Designing an antibody Fv against the ATP synthase epsilon chain of Coxiella burnetii

Target, the epsilon chain: MAKTMQLEIVSAEAAIFSGKVEMIVVTGGMGELGIYPGHRQLLTSLKPGQIKAILEGGKEEVFYMSGGMLEVQPEIVTILADTALRAVDLDEAAAISAKEEAERRLAKQKAGIEYSKAMTELAEAAAQLRAIQMLRKSAKKH

Starting Fv: VH: QVQLVQSGAEVKKPGASVKVSCKAFGYTFTKYLIHWVRQAPGQGLEWVGWILTGRNMKNYAQKFQGRVTMTRDTSISTAYMELSRLRSDDTAVYYCARARIKNQAMDIWGQGTMVTVSS VL: DIQMTQSPSSVSASVGDRVTIACRASESVDDFLNWYQQRPGKAPQLLIYAASTLHSGVPSRFSGSGSGTDFTLTINSLQPEDFATYYCQQSYIMPFTFGGGTKLEIK

Predicted complex (target, then binder):
């Protein structure tokens, strides 16, 4: 019998996921961080990247987040993010369009703050697209 | 245009409480964190905690647990910090500051509210 | 709690000088490190976040570097408005602690 913990993924205004999981993998400050039931308490920031959750019963769910915070308690883990999306729910065409729009804004900006903002948007769009492509590769194998 | 405006200075006696307000203008209040940071006269900055205004979630520095309460009223885009059982060493300027969840960088600060605790 | 140690605690410099301010964390904060400027009698203002990313409207003479535990803020060609107190802050593990500050004064 696999032990589980509650996972909550929320943004400022919405709940993205709530459910029992056997473990999660997130992108932490020093690389990927695996969280299992009974993990010690942890209150830390996260880099933009994927959240991989192994649900009760072994099913994998993949999410993208734009960076955020992780709160680990013995039986509940909470992820706070400005943007979090279930990767299965992302339209690859929409993610490609967002990436192309960010690239077009970079082509107009030479430097300065507008360039920095556009680079951040490009990094976020590229991470979303990578998450979608990983899910599609996984689905093709099965 | 984006700004945070805080309530005026307060003078309090030890044992009292103070409630400082922080009104947001020019941005979507519910999409950001509000941090509270204090600065005693002639001293550095000290983090008090944050509130996630859209979900009313909070985290306080352990030093203030049990004495601080952070709240907000989203209908008027206003955050509040209440500090109870005041002591003379709570005398400080109290700042509110906005941050996004993803980087926790306080990019917009209020003007500060001086709270003086004296007998 | 992660302790943030700034050095020097104060520095005297002239307009046009290059100044470097150090910030050391008691444990790794990766690149979750912010820098703030506070002019006398004013609220702090964000200069740099994520160790090296310049905040909007901040002059390019400011730069940040480092990761893990050791960080620096560099100001090239000091201007009169740069005489202020500078704080680092880690935003990796709560509580999000500040360094003790570095006061930059006119020589």

The site had a nonpolar patch, formed by target V10, A12, M69, L80 and A81 and flanked by the acidic E13 and D82, which the heavy chain covered. The light chain lay along target L43 to K47, making backbone hydrogen bonds and a salt bridge. All structures and binding outcomes here were computed predictions, not measurements.

Numbering runs sequentially along each chain, and binder residues are marked heavy or light. Each trial was built on and compared with the reference, the best design so far.

1. The binder was changed by heavy R55Y + light D31S + light S56F, and predicted binding was impaired. In CDR-H2, the tyrosine stayed against target V10 and traded arginine's contact with A12 for hydrogen bonds to the A14 and A15 backbone. Both light positions remained marginal. Heavy T30 lost target E13 and heavy L52 lost target A12, which may have outweighed the new bonds.

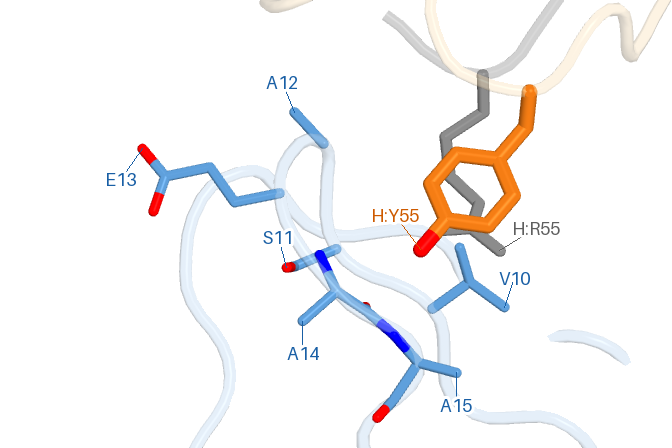
Heavy R55Y beside target V10 to A15, with the old side chain gray, the new one orange and target residues blue. Here and below, any dashes link polar atoms that lie close in one sampled model; the description keeps to bonds found in a majority of the models.

2. Modelled binding under heavy R100K + light S91L was preserved, and the reference stood. The lysine in CDR-H3 drew back from target D82. Light position 91 bonded to target S45 through its backbone, which leucine could do as well as serine.

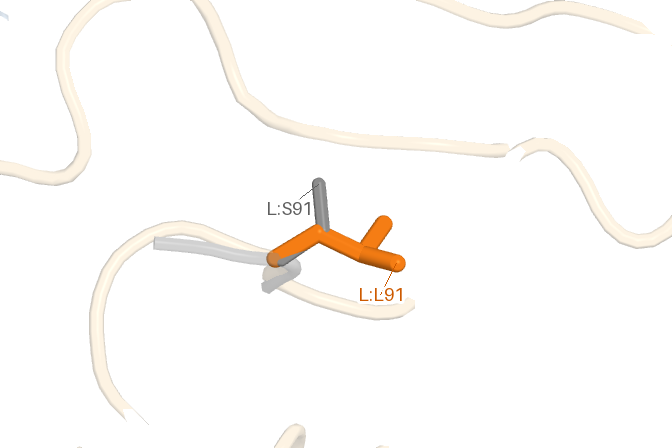
Light S91L, with no target residue near enough to be drawn.

3. The predicted affinity of the heavy Q104F + light Y92L variant decreased. The phenylalanine still met target M69, and the leucine kept the backbone bonds to target T44 and S45. However, heavy W50 lost target L80 and heavy I101 lost target G68, suggesting a disturbed fit at the nonpolar patch.

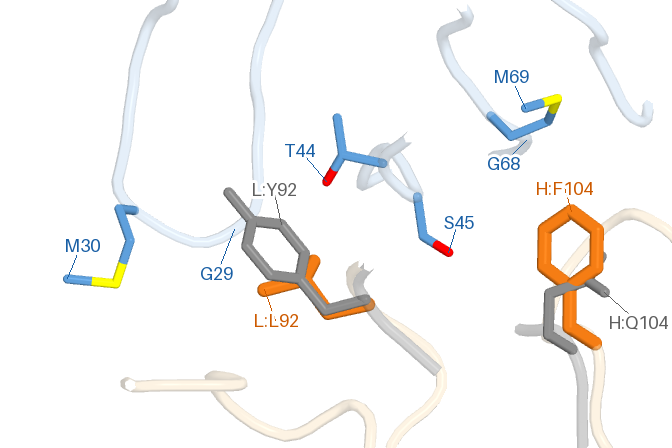
Light Y92L and heavy Q104F with target G29, M30, T44, S45, G68 and M69.

4. In the model, heavy K102S appeared to boost binding slightly, and the variant became the reference. This CDR-H3 position gave up a salt bridge to target E124 but kept its contact with G67 and its backbone bond to D82. The serine hydroxyl added a hydrogen bond to target D82. A shorter, uncharged side chain may have fitted more easily here.

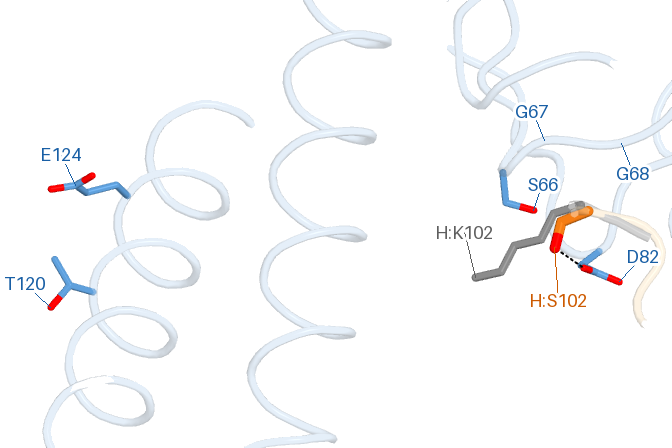
Heavy K102S with target S66 to G68, D82, T120 and E124.

5. Introducing light Y92W decreased predicted affinity. The tryptophan kept the CDR-L3 backbone bonds and added contact with target G29, M30 and S45. Meanwhile, light D31 lost a salt bridge to target K47 and light F32 lost target L46, so the larger ring may have gained its contacts at its neighbours' expense.

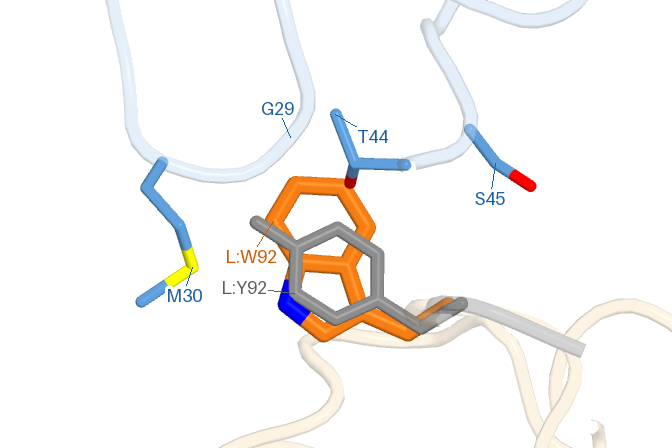
Light Y92W with target G29, M30, T44 and S45.

6. The binder was changed by heavy I101R, and a large predicted impairment followed. Isoleucine had nestled among target A12, G68, L80 and A81, with its backbone bonded to D82. The arginine variant could not be placed reliably, so its contacts were unknown. A long, charged side chain probably did not suit this nonpolar surface.

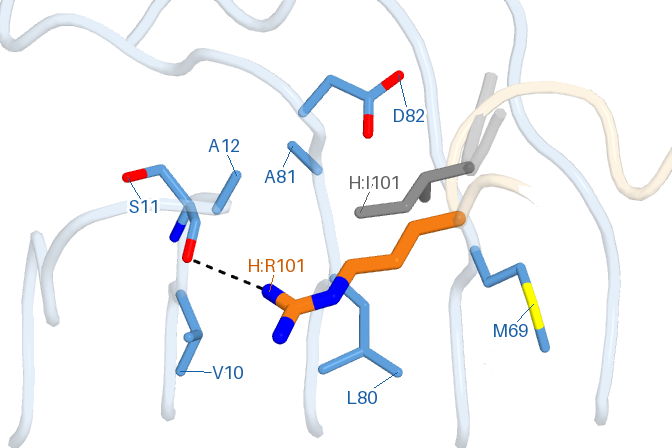
Heavy I101R with target V10 to A12, M69 and L80 to D82.

7. Computed binding under heavy K31F + heavy R55W was greatly impaired. Phenylalanine still touched target E13 but offered that acid no positive charge. Tryptophan spread over target V10, A14 and A15 and bonded to the S11 and A12 backbone, while light D31 lost its salt bridge to target K47. Removing positive charge near target E13 may have mattered, though the contacts did not explain so large a drop.

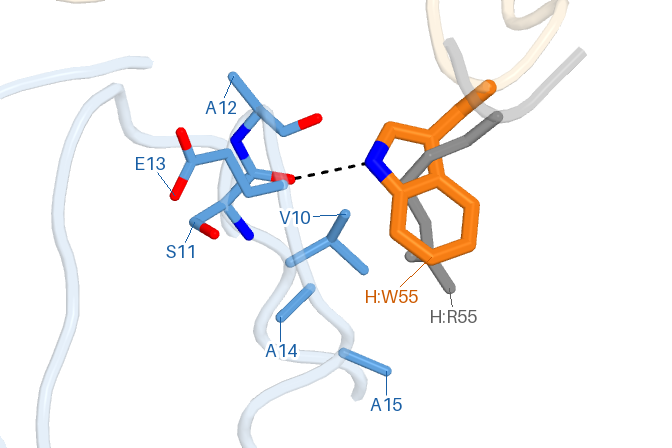
Heavy R55W beside target V10 to A15.

8. The expected affinity of the heavy L52F + light S91L + light F96L variant was maintained, leaving the reference as it was. Heavy F52 reached target L80 as well as A12, but heavy W50 and M57 lost their hold on target L80. Light L91 kept its backbone bond, and light L96 gave up faint contacts with target S45 and M69. Gains and losses may have cancelled.

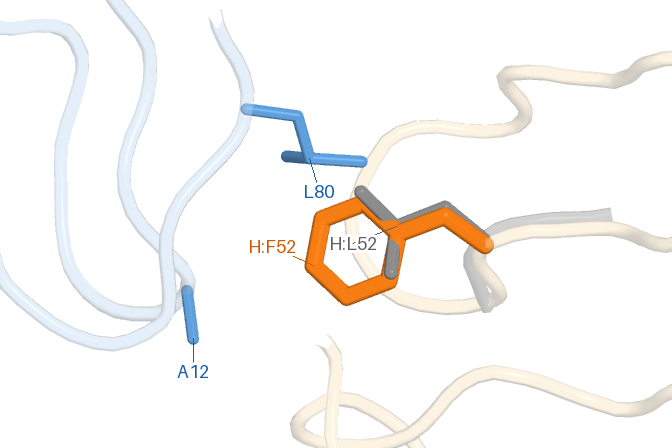
Heavy L52F with target A12 and L80.

9. In the model, heavy S102L + light D30N appeared neutral and was not kept. Leucine rested against target G67 and D82 without serine's hydrogen bonds, and asparagine in CDR-L1 lost the salt bridge to target K47. Those polar interactions thus seemed dispensable, although new CDR-L2 contacts with target I113 and S116 may have compensated.

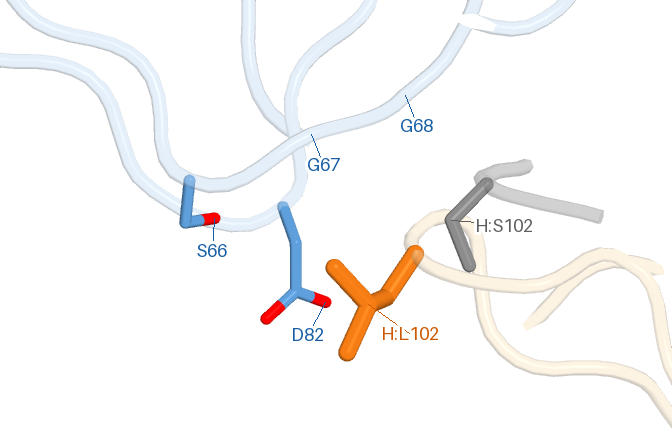
Heavy S102L with target S66 to G68 and D82.

10. Introducing heavy R100K + light T53K increased predicted affinity, and both mutations entered the reference. Light T53 had made no lasting contact, whereas the longer lysine reached a target helix, lying against S116 and hydrogen bonding to T120. Light L54 also engaged target G112, I113 and S116. Heavy position 100 only grazed target D82 before and after, so the helix contacts were the likelier cause, though neither mutation was tested alone.

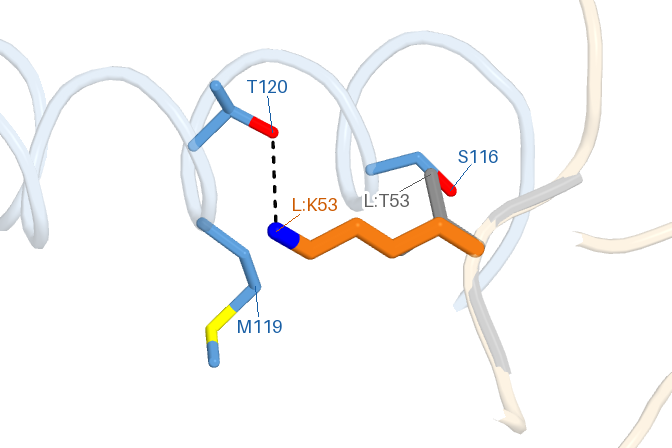
Light T53K with target S116, M119 and T120, the old binder laid onto the new pose.

11. The binder was changed by heavy M57Q, with no net effect on predicted binding, and methionine was retained. Glutamine lay against target L80 as methionine had, suggesting that this CDR-H2 position tolerated a polar side chain of similar length.

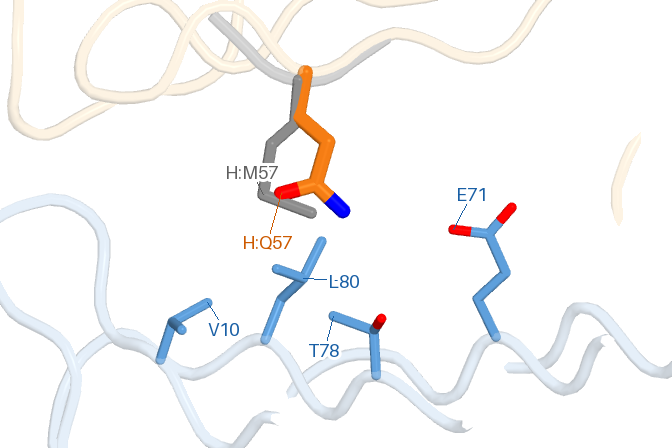
Heavy M57Q with target V10, E71, T78 and L80.

12. Modelled binding under heavy L52F + heavy T53P + light S91L was preserved, and the reference stood. The phenylalanine again added target L80, heavy position 53 stayed out of steady contact, and light L91 kept its backbone bond. Heavy R55 gained bonds to the target backbone, but it and heavy I101 both lost target A12, possibly offsetting the gains.

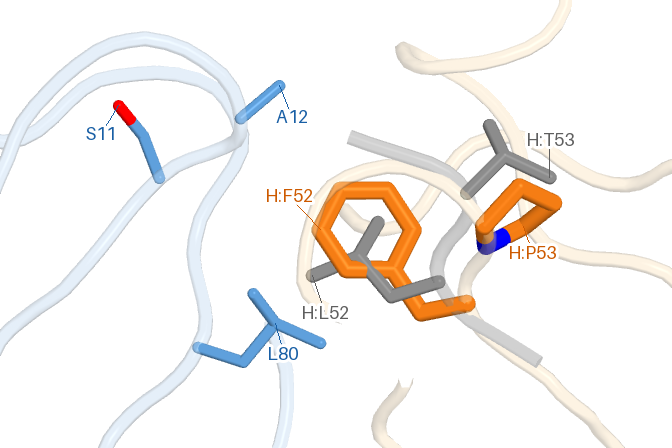
Heavy L52F and heavy T53P with target S11, A12 and L80.

13. The predicted affinity of the heavy L52F + heavy A99S + light S91L variant increased slightly, making it the reference. Heavy F52 spanned target A12 and L80, this time without heavy W50 losing the latter. Heavy K31 gained a salt bridge to target E13, and light L91 still bonded to target S45. Heavy A99S distinguished this set from trials 8 and 12, but neither alanine nor serine held the target, so any contribution was presumably indirect.

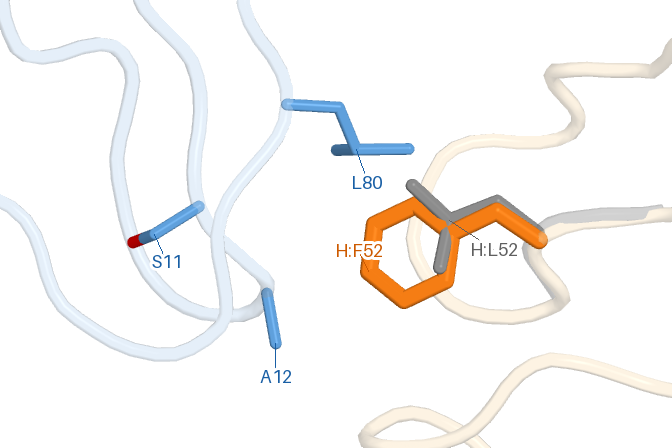
Heavy L52F with target S11, A12 and L80.

14. In the model, heavy M57I + light H55Q appeared neutral and was not kept. The shorter, branched isoleucine only brushed target L80, and light position 55 remained at the fringe of target I113. Close packing by heavy position 57 seemed to matter little.

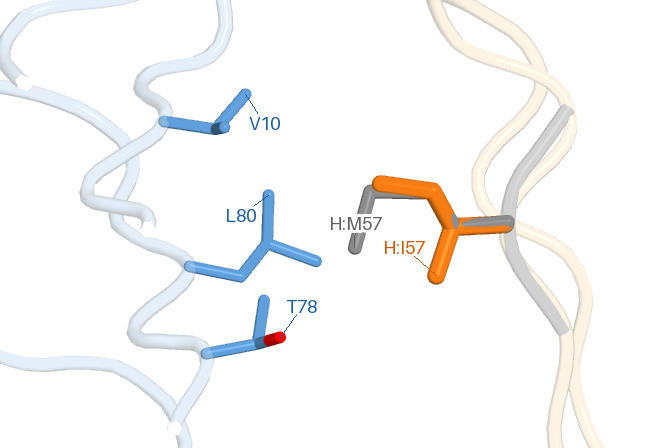
Heavy M57I with target V10, T78 and L80.

15. Introducing heavy F52Y left predicted affinity unchanged, and phenylalanine stayed. The ring still covered target A12 and L80, and the tyrosine added a hydrogen bond to the A12 backbone. Loss of the salt bridge between heavy K31 and target E13 may have offset this.

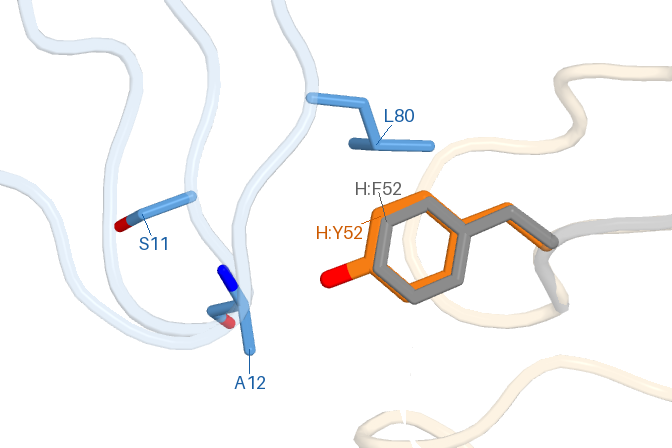
Heavy F52Y with target S11, A12 and L80.

16. The binder was changed by light L54N, with no net effect on computed binding, and leucine stayed. Asparagine lost the packing against target G112 and I113 but retained the backbone bond to S116, suggesting that the side chain contributed little.

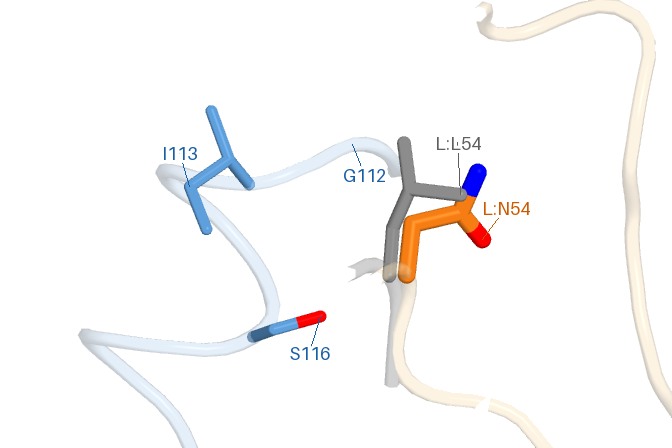
Light L54N with target G112, I113 and S116.

17. Predicted binding under heavy R55M + light S52D was slightly impaired. Methionine kept arginine's contact with target V10 but lacked its charge. The aspartate only skimmed target Y115 and S116, while neighbouring light K53 lost its hydrogen bond to target T120. Either mutation could have been responsible.

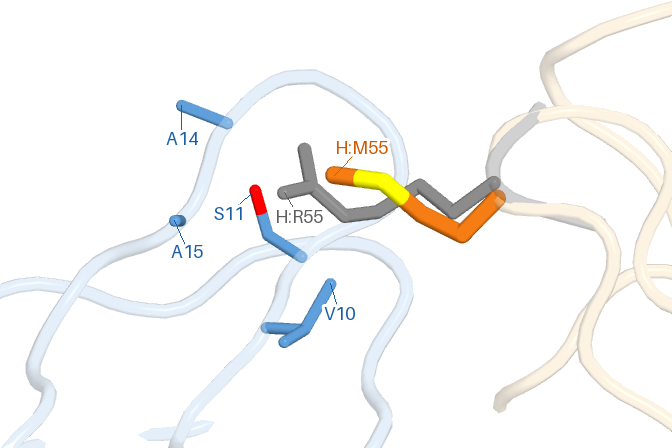
Heavy R55M with target V10, S11, A14 and A15.

18. The expected affinity of the light M94L variant was maintained, and the reference stood. Leucine, nonpolar like methionine, reproduced both the packing and the backbone pairing with target L43, which probably explained the tolerance.

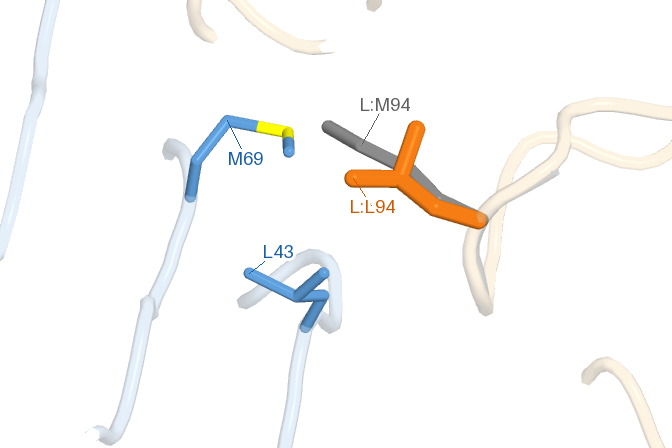
Light M94L with target L43 and M69.

19. In the model, light S56M appeared neutral and was not kept. Methionine settled against target I113, which serine had scarcely reached, while light L54 lost target G112. Extra nonpolar contact at this edge brought no evident benefit.

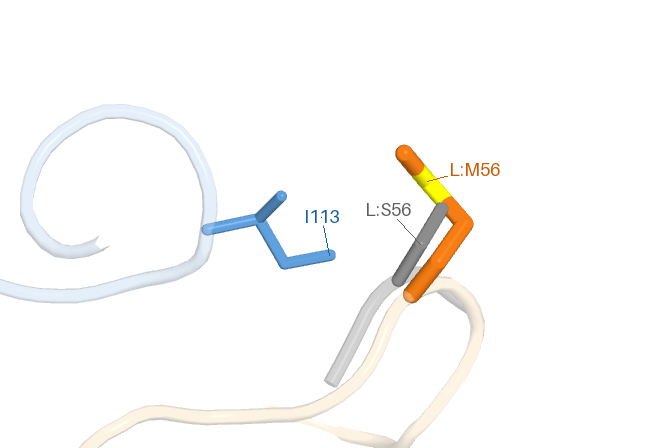
Light S56M with target I113.

The best design came from trial 13 and carried heavy L52F + A99S + R100K + K102S and light T53K + S91L. Its predicted binding was far better than that of the starting Fv, and its interface was modelled with confidence.

Final Fv: VH: QVQLVQSGAEVKKPGASVKVSCKAFGYTFTKYLIHWVRQAPGQGLEWVGWIFTGRNMKNYAQKFQGRVTMTRDTSISTAYMELSRLRSDDTAVYYCARSKISNQAMDIWGQGTMVTVSS VL: DIQMTQSPSSVSASVGDRVTIACRASESVDDFLNWYQQRPGKAPQLLIYAASKLHSGVPSRFSGSGSGTDFTLTINSLQPEDFATYYCQQLYIMPFTFGGGTKLEIK

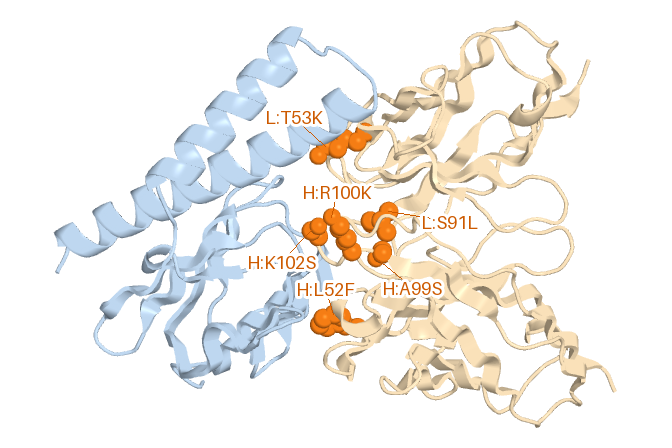
The whole final complex, with the target pale blue, the binder pale orange and side chains that differ from the start as orange spheres.

The predictions favored a nonpolar heavy-chain centre: heavy I101 against target L80 and A81, supported by heavy L33, W50 and F52 around target M69, L80 and A12. Tyrosine served equally at heavy 52, and serine was slightly preferred to lysine at heavy 102, beside target D82. In the light chain, they favored backbone bonds from positions 91, 92 and 94 to target L43 through S45, with tyrosine at light 92 and methionine or leucine at light 94. Light F32 and the adjacent aspartates met target K47, and a lysine at light 53 appeared to extend the interface to target S116 and T120.

The predictions argued most clearly against arginine at heavy 101 and tryptophan at light 92. They also favored keeping heavy R55, since every variant replacing it fared worse, although each carried other mutations. Added bulk was best avoided wherever it cost neighbouring residues their contacts.